# Edits to a nanobody against a Steinernema Skp1-related protein

The surface covered by the starting nanobody was a largely hydrophobic, helical face of a Skp1-related protein from Steinernema, with a polar loop alongside it. All structures and binding outcomes described here came from computational prediction, and none was measured.

Target sequence: MDTEMAPEPEVFHTLTSKEGDEFQISAKALRQSIMLSTMLDDLNGDDDSKPATIPVDSISSEYLKKIVDWCEHHKEDAKPEKEPDMPNGVRPPPPKFDIPEWDKAYLTVDETDMYYLLIGVNFLEIPWLYRYLLKMVYCFS

Starting nanobody sequence: QVQLVESGGGLVQAGGSLRLSCAASGSIFSRNPTGWYRQAPGKQRELVAAILTDGFIPYADSVKGRFTLSRDNAKNTVYLQMNSLKPEDTAVYYCNVQDGREYWGQGTQVTVSS

Modelled complex:
């Protein structure tokens, strides 16, 4: 008969915002951000299980909290892969996907909030959130 | 280590123009998000404009139509062309880039007199 293994302890990391506020993010959720993964790996070397504090000085507490919430909701999604760069100001073609219902509710924000989220998410390299935000900017603004 | 050097700030009369530059020590801008931020006395640092990895350039509402962000990858330099300057644009302007870490320049003062 099958024997269930005890779940491994979940590792959490700390992100600090522009204002110096601290936000906890699970290791799985953090991996939805290519930039945070890179920053964590740079800080921890080869020790993926060591809790770290990662400064995110360009993103205010309001938007960093919102981004962390997205990453936690989507933490079981496939890890993102770095997309090929598009040189010098070229915009990607409009995406061909539907925004999930949870994400539609998540993105029900005013234009100013959407603008700051878009910039923060681009800095953090969270590809699916970026695609959802960009579609909202082009199709619904 | 990446070094960012801002230049082009100064004193200008309202209605005037300035062009800020941010030069990097290496080929960092071609694949990384880059932004200009500003901080006025007693205020929090705010985003002015950013060029995103796909080339989209969001601007703060207060500067739309007056400021233009551009990038010259051959020179590893980003520019902020500031036209129709107003006294409320007075601030220290910082450039920022992310390439595995967050990097900030030292800032350049822009002062707009009425």

Residues are numbered sequentially along each chain, without an antibody numbering scheme. Initially, the binder's CDR2 lay across target Y115, L118, I119, N122 and Y130. CDR1 and CDR3 both touched target F123, and CDR3 also reached the loop at target S58. Each mutant carried one edit and was compared with the parent sequence, meaning the best design up to that point.

## G100L

Adding G100L to CDR3 was predicted to make binding much tighter. The glycine had only grazed target M35 and M39, whereas leucine packed against target M39 and F123, and its backbone hydrogen-bonded to the backbone of target D57 and S58. The pose shifted: binder Q98 and D99 gained hydrogen bonds to target S58, while binder R31 lost its salt bridge to target D85. A bulkier, less flexible residue probably helped settle CDR3 against the target loop. This mutant became the parent sequence.

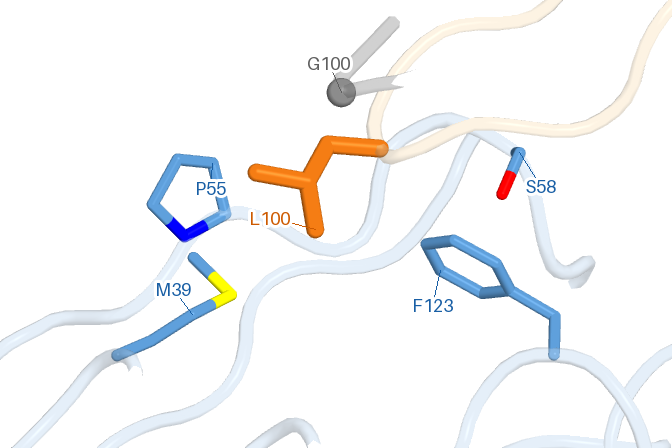
G100L near target M39, P55, S58 and F123, with the old binder laid onto the new pose, the old side chain in gray, the new one in orange and target residues in blue. Each close-up shows one of several predicted models, with close polar atoms joined by dashes; the discussion ignores those that don't recur across predictions.

## E102D

Bearing the E102D substitution in CDR3, the binder was predicted to bind less strongly. Glutamate and the shorter aspartate both formed a salt bridge with target K18 and packed against target S58, so the contacts did not explain the decline. E102 was retained.

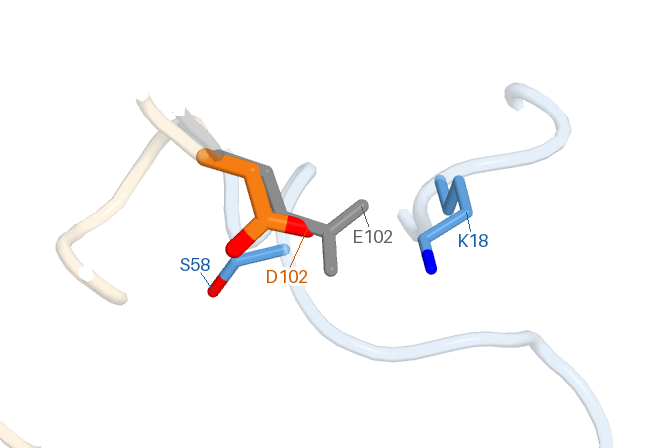
E102D beside target K18 and S58.

## L100A

With L100A in CDR3, the modelled complex was far less stable. Alanine made only marginal contact with target M39, D57 and F123, and leucine's backbone hydrogen bonds to the target loop disappeared. Binder Q98 also lost its hydrogen bond and packing with target S58. Since alanine resembled the original glycine in this respect, the backbone pairing appeared to need a large side chain to support it. L100 stayed.

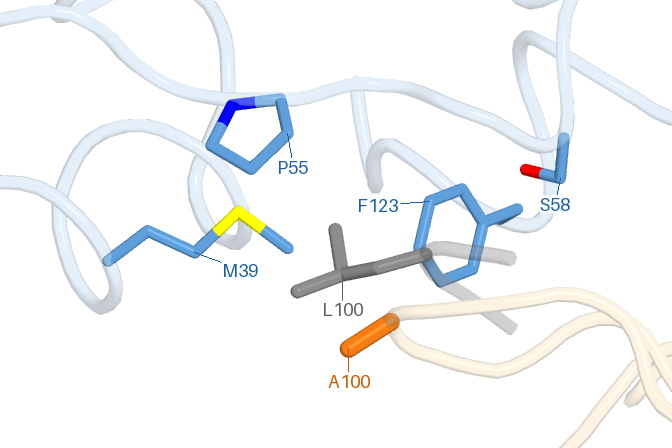
L100A with target M39, P55, S58 and F123.

## L52V

In predicted binding, the CDR2 mutant L52V was severely impaired. Leucine had nestled among target L118, I119, N122 and Y130, but the valine mutant could not be placed on the target with confidence. Valine is shorter and branches next to the backbone, so it may have fitted this site poorly. The edit was discarded.

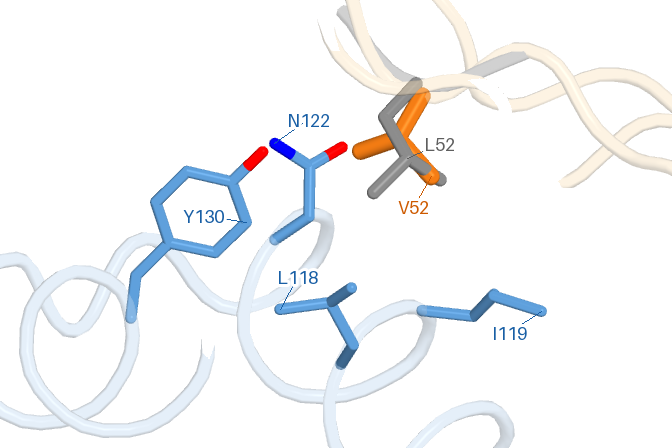
L52V laid onto the earlier design's pose, among target L118, I119, N122 and Y130.

## P58L

Adding P58L to CDR2 was expected to make binding tighter. In the parent sequence, proline packed only against target Y115. Leucine kept that contact and extended to target L118 and I119, and the backbone of neighboring binder Y59 gained a hydrogen bond to target Y115. The longer aliphatic side chain likely covered more of the hydrophobic helix face. The parent sequence now carried both G100L and P58L.

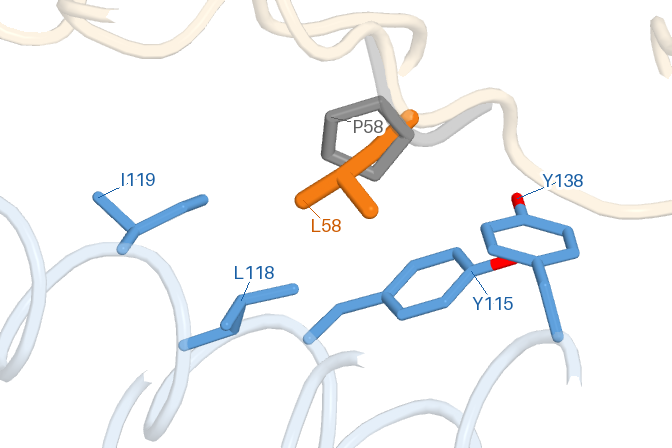
P58L with target Y115, L118, I119 and Y138.

## P33G

Bearing P33G in CDR1, the binder was predicted to bind far less strongly. The proline ring had rested on target I119, N122 and F123, while glycine merely brushed N122. Binder T53 also stopped packing against target N122, and binder L100 lost a backbone hydrogen bond to target S58. Losing the ring probably both left a gap and loosened the loop. P33 was kept.

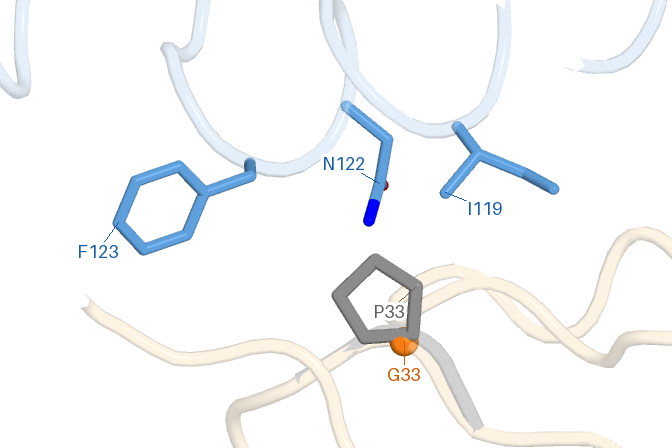
P33G beside target I119, N122 and F123.

## D54V

Once CDR2 acquired D54V, the complex was computed to be much less stable. Aspartate had packed against target Y130 and hydrogen-bonded to it, and no reliable pose emerged with valine. A valine side chain cannot accept a hydrogen bond from a tyrosine hydroxyl, which may account for the loss. The parent sequence was unchanged.

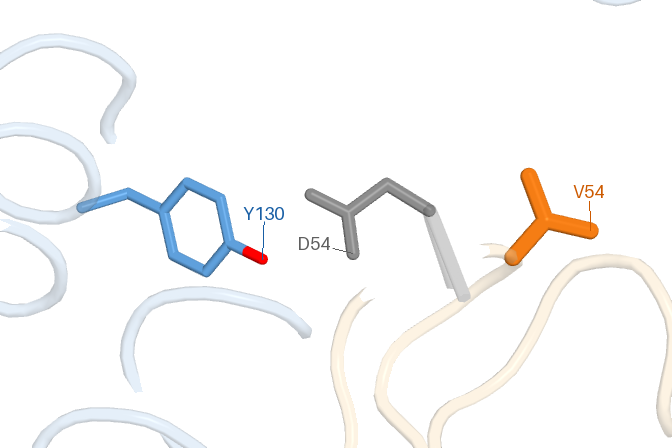
D54V laid onto the earlier design's pose, next to target Y130.

## Q98I

Predicted binding of the CDR3 mutant Q98I was greatly impaired. Glutamine had hydrogen-bonded to the backbone of target S58 while packing against target S58, I119 and F123, thereby linking the loop to the helix. The isoleucine mutant had no dependable placement. Despite the hydrophobic neighbors, this position seemed to need glutamine's reach or its polar tip. Q98 was retained.

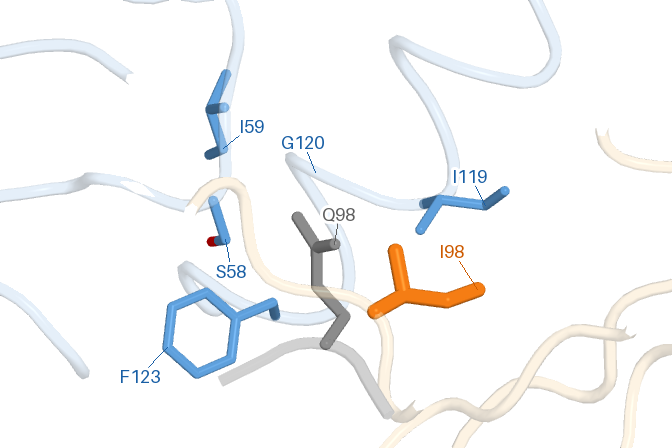
Q98I laid onto the earlier design's pose, with target S58, I59, I119, G120 and F123.

## L52I

Adding L52I to CDR2 was predicted to make binding much weaker. The binder took a different pose, in which isoleucine touched target Y115 and V137 instead of leucine's partners L118, I119, N122 and Y130. Because the two side chains are isomers, the result suggested that shape mattered here beyond size and hydrophobicity. The edit was not carried forward.

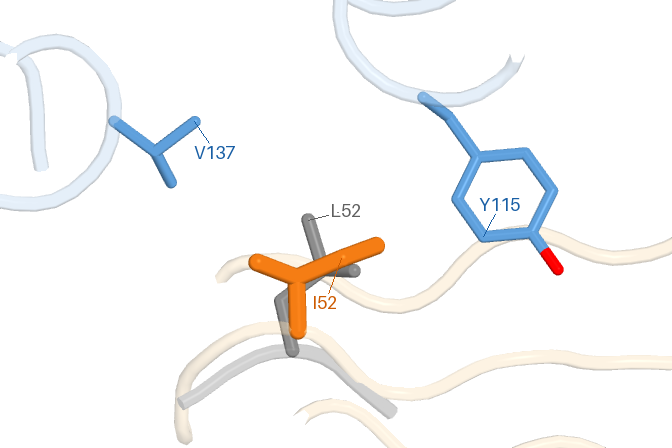
L52I near target Y115 and V137, with the old binder laid onto the new pose.

## E102D in the G100L/P58L background

Bearing E102D on the updated parent sequence, the binder had about the same predicted binding strength. Aspartate again preserved the salt bridge to target K18 and the packing on target S58, although binder Q98 lost contact with target I119. Either acid could evidently reach the lysine, but the shorter one offered no advantage in either background. E102 remained.

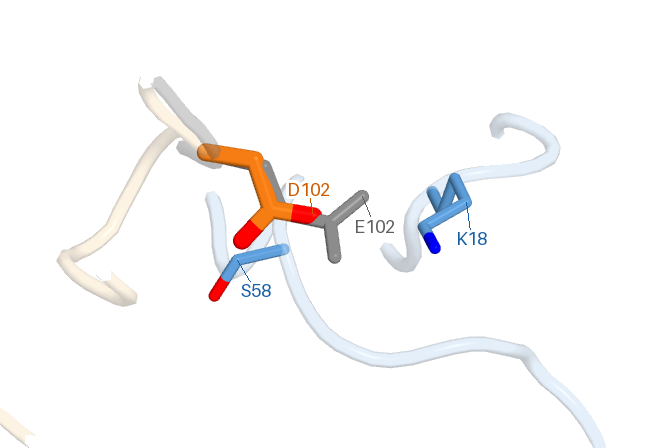
E102D in the G100L/P58L background, beside target K18 and S58.

## L58Y

With L58Y in CDR2, the modelled complex became far less stable. Tyrosine kept leucine's contact with target Y115 but not those with L118 and I119, and the backbone hydrogen bond from binder Y59 to target Y115 was lost. These were the same interactions that proline had lacked. The rigid aromatic ring probably could not follow the helix surface as leucine did, and L58 was kept.

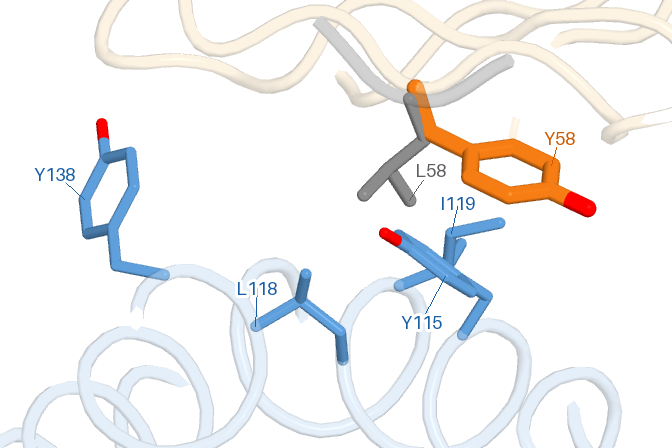
L58Y with target Y115, L118, I119 and Y138.

## R101G

In computed binding, the CDR3 mutant R101G was severely impaired. Arginine had made only slight contact with target D57 and S58, yet the glycine mutant yielded no trustworthy pose. Direct contacts did not explain this, although glycine may have made CDR3 too flexible to hold its shape. R101 stayed.

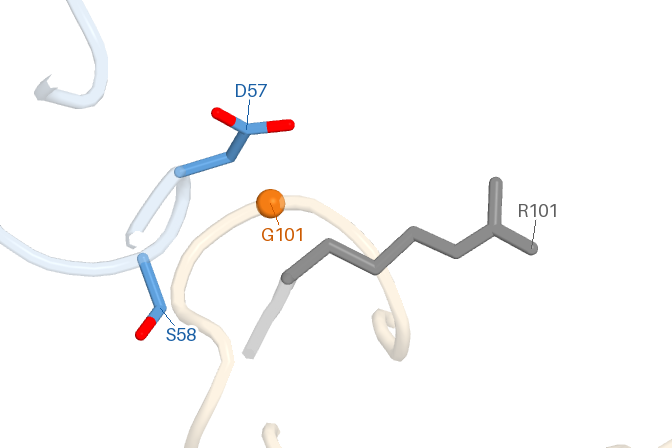
R101G laid onto the earlier design's pose, near target D57 and S58.

## L52F

Adding L52F to CDR2 was expected to make binding much weaker. Phenylalanine touched the same target residues as leucine: L118, I119, N122 and Y130. The losses lay elsewhere, as binder L58 came off target I119, and both the packing of binder Q98 and a backbone hydrogen bond of binder L100 were lost at target S58. The larger ring may have propped the interface apart, consistent with a site closely matched to leucine. The edit was dropped.

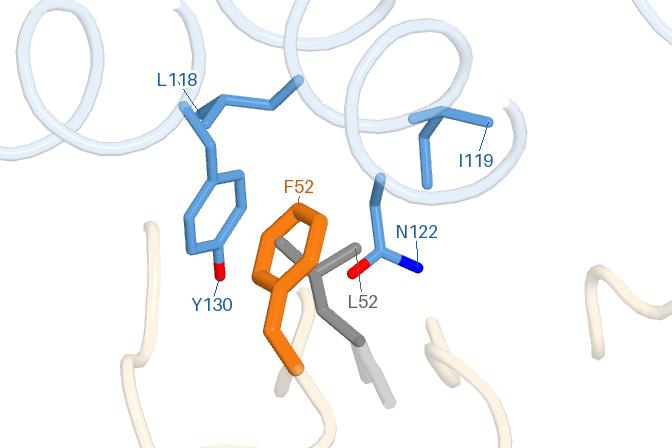
L52F among target L118, I119, N122 and Y130.

## L100Y

Bearing L100Y in CDR3, the binder was predicted to bind with roughly unchanged strength. Tyrosine packed against target P55 in place of M39 and F123. It lost a hydrogen bond to target S58 but preserved the backbone-to-backbone pairing with D57 and S58. That pairing, shared by leucine and tyrosine and absent with glycine and alanine, seemed more important than the particular packing partner. The parent sequence kept L100.

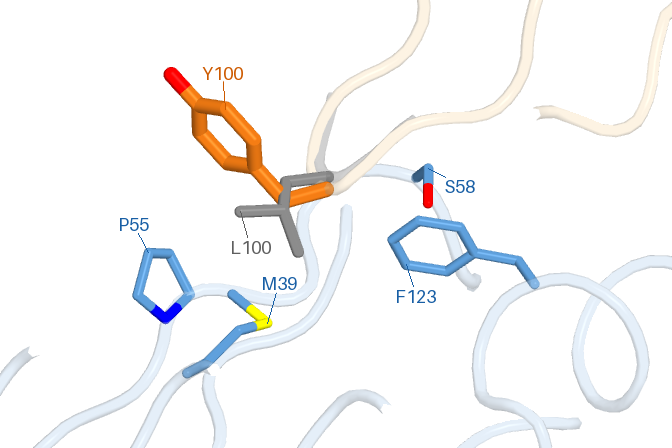
L100Y with target M39, P55, S58 and F123.

## T53G

Once CDR2 acquired T53G, the predicted complex was much less stable. Threonine had engaged target N122 through packing and through both side-chain and backbone hydrogen bonds. Glycine retained only the backbone bond, and binder Q98 and L100 each lost a hydrogen bond to target S58. Threonine's hold on N122 likely steadied the wider interface, and T53 was retained.

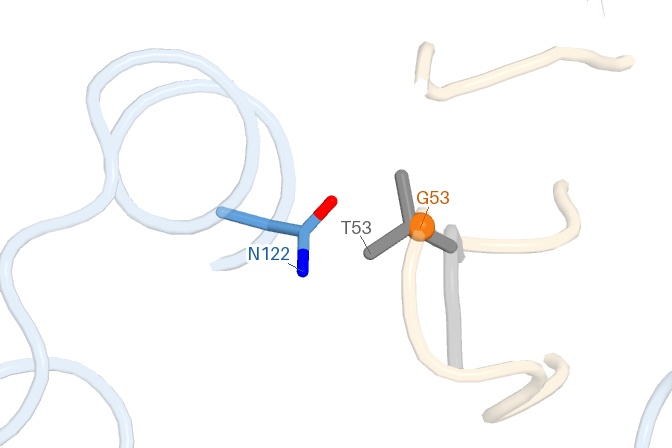
T53G beside target N122.

## Resulting design

The best design overall carried G100L and P58L. Its predicted binding was far better than that of the starting nanobody, and its interface was modelled with confidence.

Final nanobody sequence: QVQLVESGGGLVQAGGSLRLSCAASGSIFSRNPTGWYRQAPGKQRELVAAILTDGFILYADSVKGRFTLSRDNAKNTVYLQMNSLKPEDTAVYYCNVQDLREYWGQGTQVTVSS

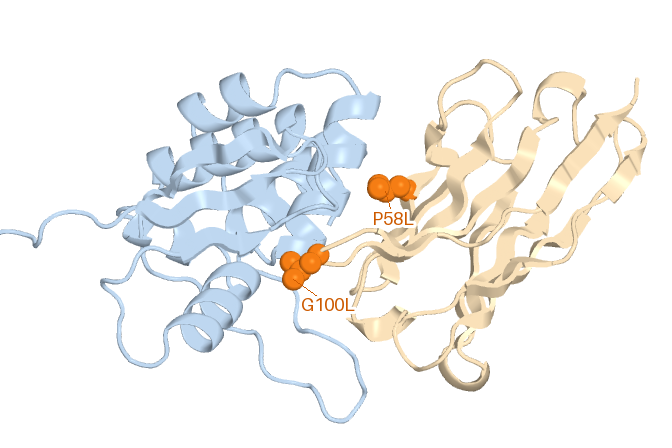
The final complex, with the target in pale blue, the binder in pale orange and the side chains that differ from the start as orange spheres.

## What the target wants from a binder

On the helical face, the predictions favored closely fitted nonpolar side chains: leucine at binder 52 against target L118, I119, N122 and Y130, leucine at binder 58 against target Y115, L118 and I119, and proline at binder 33 against target I119, N122 and F123. Polar groups were favored alongside them, with binder T53 bonding to target N122 and binder D54 to target Y130.

At the target's D57–S58 loop, the predictions favored backbone pairing supported by a large residue at binder 100, either leucine or tyrosine. They also favored glutamine at binder 98 and arginine at binder 101. Both acids tested at binder 102 reached target K18, with glutamate the safer choice.

The changes to avoid, by these predictions, were valine, isoleucine or phenylalanine at binder 52, tyrosine or a return to proline at 58, hydrophobic replacements like D54V and Q98I, glycine at 33, 53 or 101, and a small residue at 100.